Researcher: The target is adenylyl-sulfate kinase from Clostridium acetobutylicum.

Target sequence: MNNKKSTNVVWQETKIKRQNREKMLKQKGAVLWFTGLSGSGKSTVASALEKKLYEMGYLTYLLDGDNLRYGLNSDLGFKSEDRTENIRRVSEVAKLFADAGIITITTFISPFIEDRNNARKLLGKDFVEVYIDCPIEVCEKRDPKGIYKKARNGEIKNFTGIDSPYEKPEKPEITVETYKDTEEKCVDNIIEYLKQHKIL

Starting minibinder: RRASRIYQRALLPALARIERRYREKVGPDDHEKIEALRDELARGYARILGSPEAYEAARRYLERQ

Predicted complex (target, then binder):
């Protein structure tokens, strides 16, 4: 252990492979990549899903904007290039956790198809796109943080869904309809998908 | 830049939480598996930050937890 100065450490492949870690944990690593508008119920469904998976005995980790982003709950004020870079970084963190055998849940808006496709490319089979389908009118009516009001009156720029685009996923693995269904039903639908595809 | 420092502050505690949950699942006495995970987490942290020196920072942080 005592040759652990970083300048003397030779970067080498780990001796314990992902398959071994998953066997030890009795679970498969995965990245449940939530996408959807602010106010769509993304965080609510993700938190409930995390709780349910924990109760079922799974090791999970929720990556949200407050943990990895300087105020990205306010997608407000960020240019497209900054959003792309943040998504790239989140993808690398998610890959690390999935390689460790963790079921990772990410709850960033991630508005652009190209950025989500890049995440999918990096994560491969681990990537499960979960589209949180809620019409902007419902999200705006809910407006739990008052940020749609601020965006409509110009106090917030580059707000996704108003003056910055949200590009609906083309072929998400999972779609949940938070404007129609209860939180519990949305979570149950996600879990059923995971069981059917032998992730759980 | 400001985003990078926020990632650093958020990511180290996240790694510590992952290690803690792992220990709960495999058992605290399985030092070989715990050390292998810790090494994997620290390597990933260094890769994400683009800095070999970050490996030691992550190791020290995780060992204190």
């Amino acid at each position: 252990m005592n040759n652990k100065k970083s300048t003397n450490v030779v970067w080498q492949e780990t001796k314990i492979k992902r398959q071994n870690r998953e066997k030890m944990l009795k679970q498969k690593g995965a990245v449940l990549w939530f996408t959807g508008l602010s106010g769509s119920g993304k965080s609510t469904v993700a938190s409930a899903l995390e709780k349910k998976l924990y109760e079922m005995g799974y090791l999970t980790y929720l990556l949200d904007g407050d943990n990895l982003r300087y105020g990205l709950n306010s997608d407000l004020g960020f240019k497209s290039e900054d959003r792309t870079e943040n998504i790239r970084r989140v993808s690398e963190v998610a890959k690390l956790f999935a390689d460790a055998g963790i079921i990772t849940i990410t709850t960033f808006i991630s508005p652009f198809i190209e950025d989500r496709n890049n995440a999918r490319k990096l994560l491969g089979k681990d990537f499960v796109e979960v589209y949180i389908d809620c019409p902007i009118e419902v999200c705006e009516k809910r407006d739990p943080k008052g940020i749609y009001k601020k965006a409509r009156n110009g106090e917030i720029k580059n707000f996704t869904g108003i003056d910055s685009p949200y590009e609906k996923p083309e072929k998400p693995e999972i779609t949940v309809e938070t404007y129609k269904d209860t939180e519990e039903k949305c979570v149950d639908n996600i879990i059923e998908y995971l069981k059917q595809h032998k992730i759980l | 830049r400001r985003a990078s420092r926020i990632y650093q502050r958020a990511l180290l505690p996240a790694l510590a939480r992952i290690e803690r949950r792992y220990r709960e699942k495999v058992g605290p006495d399985d030092h070989e598996k715990i050390e292998a995970l810790r090494d994997e987490l620290a390597r990933g942290y260094a890769r994400i930050l683009g800095s070999p020196e970050a490996y030691e920072a992550a190791r020290r942080y995780l060992e204190r937890q």

Modeller: Every structure and binding outcome here is a computational prediction, and none comes from an assay.

Researcher: R21A+P52E in the binder would impair recognition of the target. True?

Modeller: Not true; predicted recognition stays steady. Neither the start nor this candidate, mutated in helices 1 and 3, can be placed reliably on the target, so there are no contacts to compare. The start remains the incumbent.

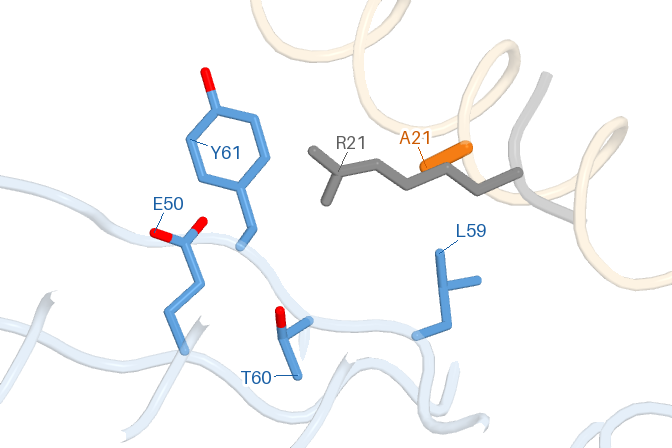
Binder R21A near target E50, L59, T60 and Y61, with the old side chain gray, the new one orange and target residues blue. Each close-up shows one of several predicted models, with close polar atoms joined by dashes; the description keeps to bonds found in a majority of the models.

Researcher: What's the binding verdict on R21K+E40F?

Modeller: Favorable: far stronger predicted binding. A credible pose appears, with binder K21 against target L59 and F40, in helix 2, against target R21, L96, D99 and A100. A phenyl ring plausibly suits that partly nonpolar patch better than a carboxylate, though this pair alone cannot assign credit. Both mutations carry forward.

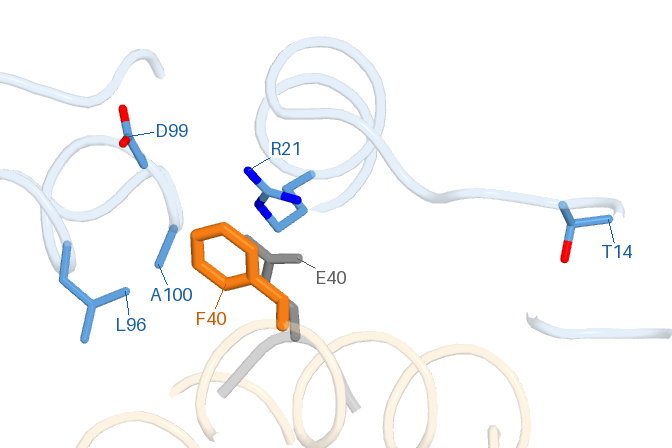
Binder E40F with target T14, R21, L96, D99 and A100.

Researcher: Would one anticipate the K21R variant to bind less well than the incumbent?

Modeller: No, comparable binding is anticipated. Arginine keeps the contact with target L59, adding a salt bridge to E50 and a hydrogen bond to the T60 backbone without evident benefit. This candidate differs from the start only by E40F, so that mutation suffices for the earlier gain. The binder keeps K21.

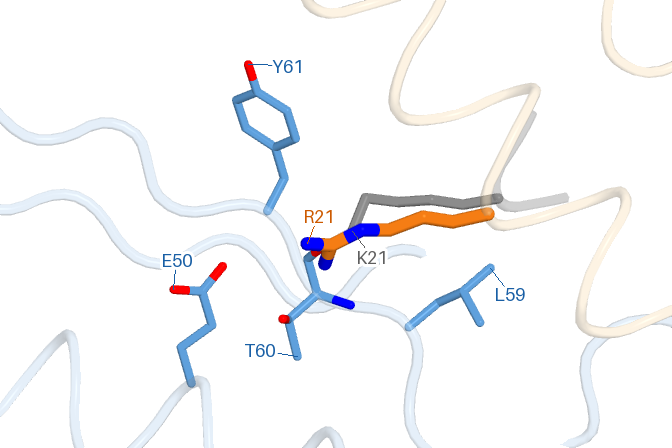
Binder K21R with target E50, L59, T60 and Y61.

Researcher: Would P13R+R17H+I18V help or hurt the interaction?

Modeller: Help slightly, in the prediction. The pose moves, yet these helix 1 positions keep their partners: 17 meets target Y61, 18 meets target Y61, F97 and I102, and 13 has no lasting contact. Binder L11 loses target F97. The contacts don't explain the gain, but this becomes the incumbent.

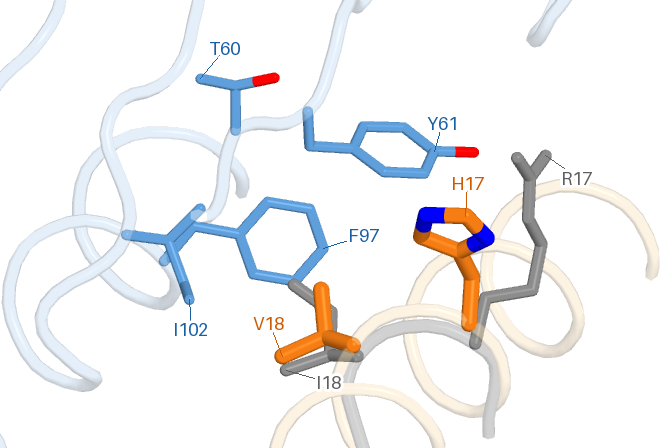
Binder I18V and R17H with target T60, Y61, F97 and I102.

Researcher: How does Y22E+R43K alter the interaction?

Modeller: The predicted interaction is greatly diminished. In the incumbent, Y22 rests on target L25 and R43 forms a salt bridge with target E13; the candidate has no dependable placement. Putting a charge against leucine may be costly, but the mutations aren't separated. Neither is kept.

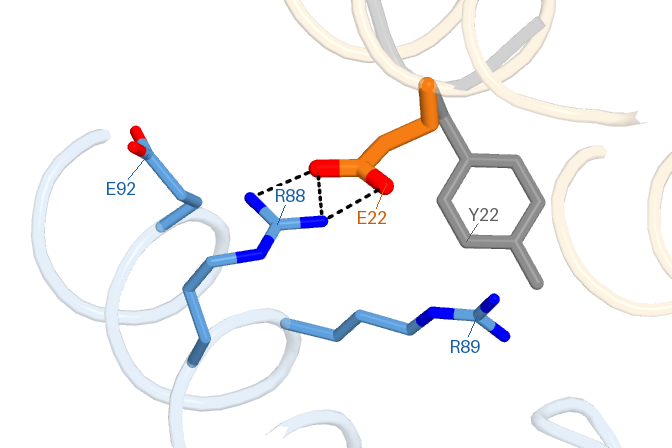
Binder Y22E with target R88, R89 and E92, the old binder superimposed on the new pose.

Researcher: Y22F+F40D would impair recognition. True?

Modeller: Not true; modelled recognition is about level. In a shifted pose, binder F22 reaches target M24 and L59 as well as L25, while D40 trades the ring's packing for salt bridges with target K17 and R21. These gains may offset the losses. The incumbent stands.

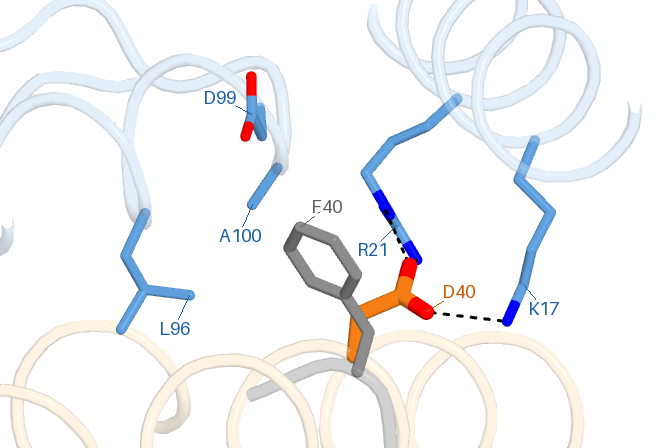
Binder F40D with target K17, R21, L96, D99 and A100.

Researcher: What's the verdict on L11Y+E19Q?

Modeller: Unfavorable: much weaker computed binding. In helix 1, L11 touches target V93; tyrosine also reaches target Y70 and R89 and hydrogen-bonds to the backbone of R89 and V90. Binder position 19 has no stable partner either way. The pose moves, perhaps to accommodate the larger ring, and the candidate is dropped.

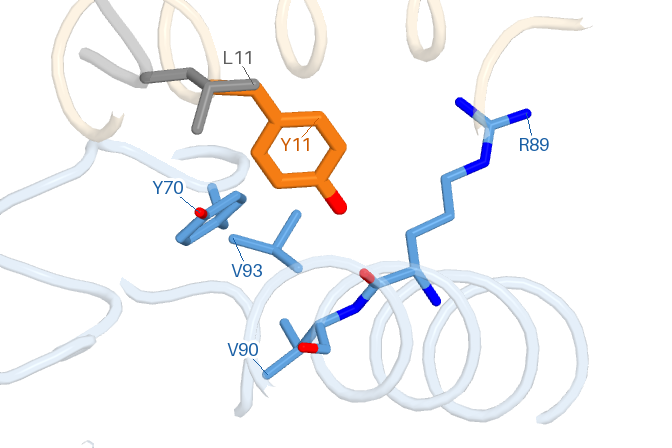
Binder L11Y with target Y70, R89, V90 and V93.

Researcher: Would one expect S4I+Y7V+V18L to bind less well than the incumbent?

Modeller: Yes, far weaker binding is expected. The binder repositions: loop residue 4 gains target R89, while residue 7 leaves R89 for target L68 and V90. Binder residue 18 keeps target I102 but loses Y61 and F97. Losing those aromatic neighbors may matter, though no single mutation can be blamed. The incumbent stays.

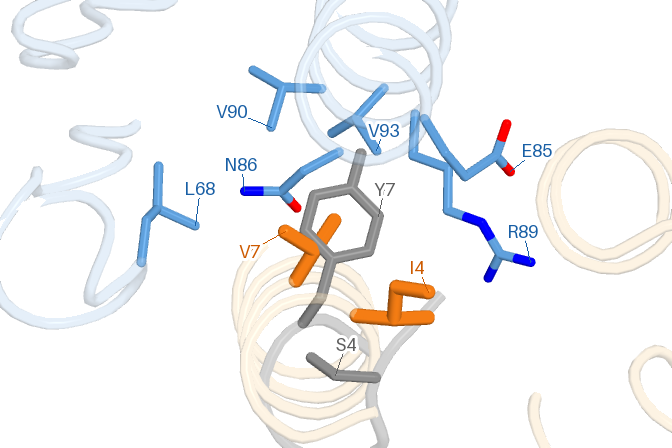
Binder Y7V and S4I with target L68, N86, R89 and V90, the old binder superimposed on the new pose.

Researcher: Would I6A+L11Y+K21R help or hurt?

Modeller: Hurt, according to the prediction. Binder residue 6, previously without a regular partner, grazes target G71 and S74. Y11 adds target L72 and L96 to V93, and binder R21 adds target Y54 to L59. Binder R1 also nears the similarly charged target R88. Both candidates carrying L11Y fare worse, which casts suspicion on it without isolating it. Nothing carries forward.

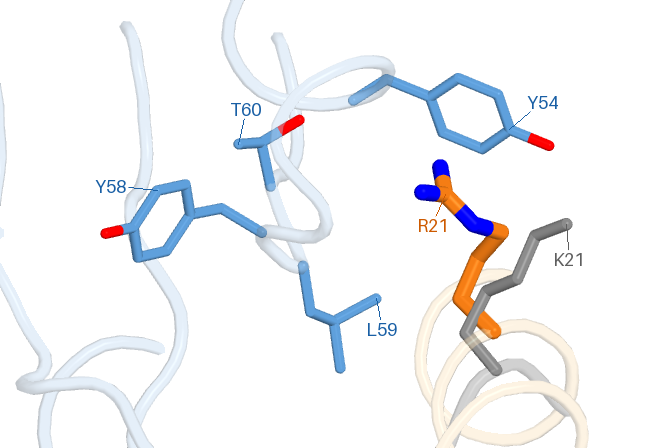
Binder K21R with target Y54, Y58, L59 and T60.

Researcher: How does Y7P+A14R+K33R alter the interaction?

Modeller: It leaves the predicted strength essentially unaltered. As the pose adjusts, binder residue 7 moves from target R89 to L72. Residue 14 swaps packing against target Y61 for a hydrogen bond and reaches L63 and L72, while residue 33 stays on target M24. Proline can disturb a helix, but new backbone hydrogen bonds from the binder's N-terminus to target R89 may compensate. The incumbent holds.

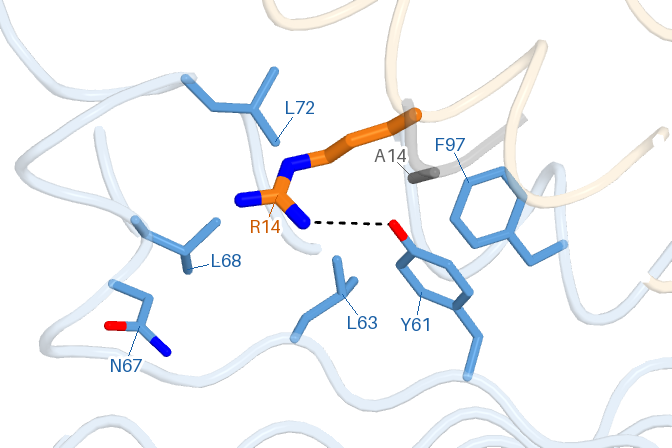
Binder A14R with target Y61, L63, L72 and F97.

Researcher: F40E+Y61F would impair recognition. True?

Modeller: True, predicted recognition is severely impaired. Binder E40 forms a salt bridge with target R21, but loses L96 and A100 and sits near the negative D99. Binder residue 61, in helix 3, has no persistent contact either way, making position 40 the likelier cause. Since aspartate there is tolerated alongside Y22F, the charge's placement may matter more than its presence. The binder keeps both original residues.

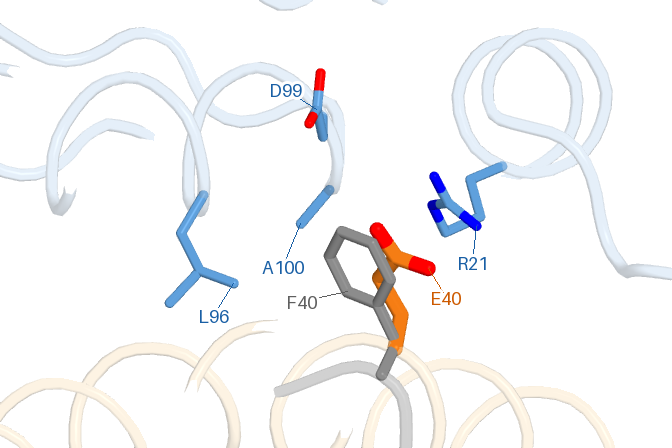
Binder F40E with target R21, L96, D99 and A100.

Researcher: What's the binding verdict on R2E+I6L+G44A?

Modeller: Unfavorable: far weaker modelled binding. In the incumbent, R2 only brushes target R89, G44 in helix 2 skims target L96, and I6 has no consistent partner. The candidate has no trustworthy pose, and those faint contacts don't explain so large a loss. It is set aside.

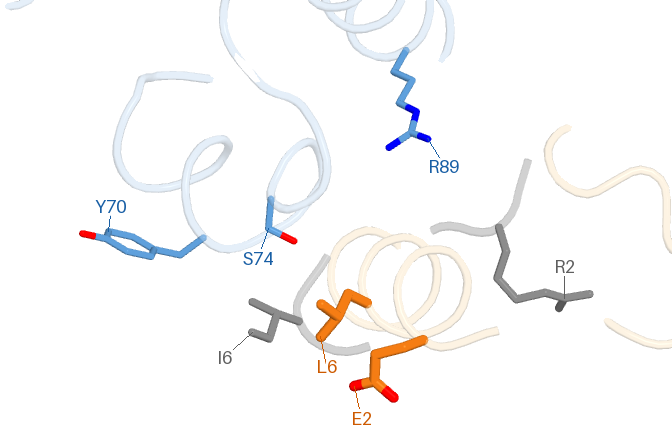
Binder I6L and R2E with target Y70, S74 and R89.

Researcher: Would one anticipate weaker binding from L37F?

Modeller: No; one would anticipate slightly better binding. In helix 2, leucine scarcely reaches target A100, whereas phenylalanine sits against it, probably filling the space better. The pose shifts, and binder K25 loses its hydrogen bond to the backbone of target L25. This becomes the incumbent.

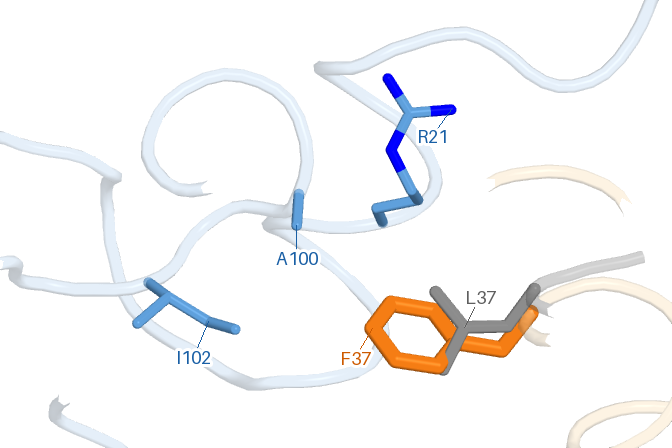
Binder L37F with target R21, A100 and I102.

Researcher: Would K25L help or hurt?

Modeller: Neither, really, in the prediction. This helix 1 lysine lies against target L25 and hydrogen-bonds to the G57 backbone; leucine contacts target L59 instead. Elsewhere, binder F37 gains target I102 while binder L11 and I48 lose packing, so the changes may cancel. K25 stays.

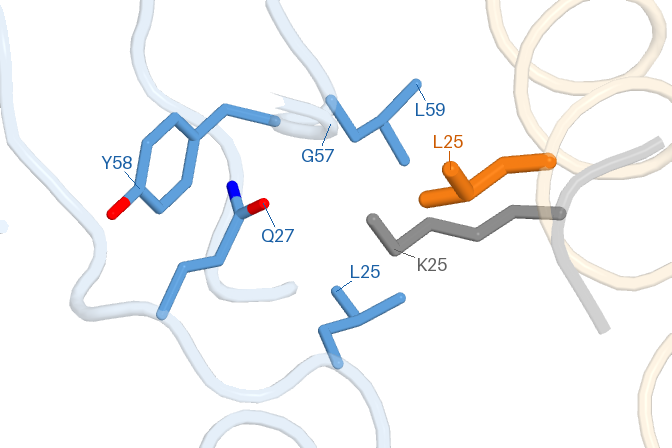
Binder K25L with target L25, Q27, G57, Y58 and L59.

Researcher: Which design is best overall?

Modeller: The one carrying P13R+R17H+I18V+R21K+L37F+E40F, which has a confidently modelled interface and far better predicted binding than the start.

Its sequence: RRASRIYQRALLRALAHVERKYREKVGPDDHEKIEAFRDFLARGYARILGSPEAYEAARRYLERQ

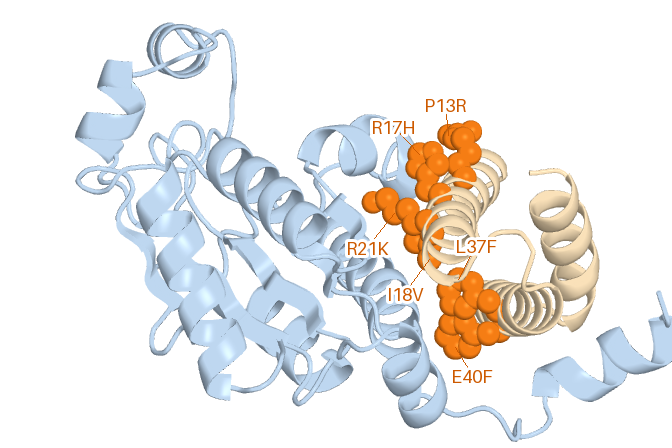
The final complex, with the target pale blue, the binder pale orange and side chains that differ from the start as orange spheres.

Researcher: What does this target want from a binder?

Modeller: The predictions favor nonpolar packing from helices 1 and 2. The clearest case is phenylalanine at binder position 40, against target R21, L96, D99 and A100, with a smaller benefit from phenylalanine at 37. Along helix 1, binder Y7, A10 and L11 cover target L72, aliphatic L15 and V18 meet target F97, H17 lies on target Y61, and aromatic Y22 covers target M24 and L25.

Positive side chains supply salt bridges, from binder K21 to target E50 and binder R47 to target E92. Arginine serves about equally at 21, as does leucine at 25.

The predictions disfavor candidates with glutamate at 40 or 22, tyrosine at 11, or the combinations S4I+Y7V+V18L and R2E+I6L+G44A, though only the preference for phenylalanine over glutamate at 40 is isolated. They favor preserving the nonpolar fit, since extra hydrogen bonds and salt bridges do not reliably improve computed binding.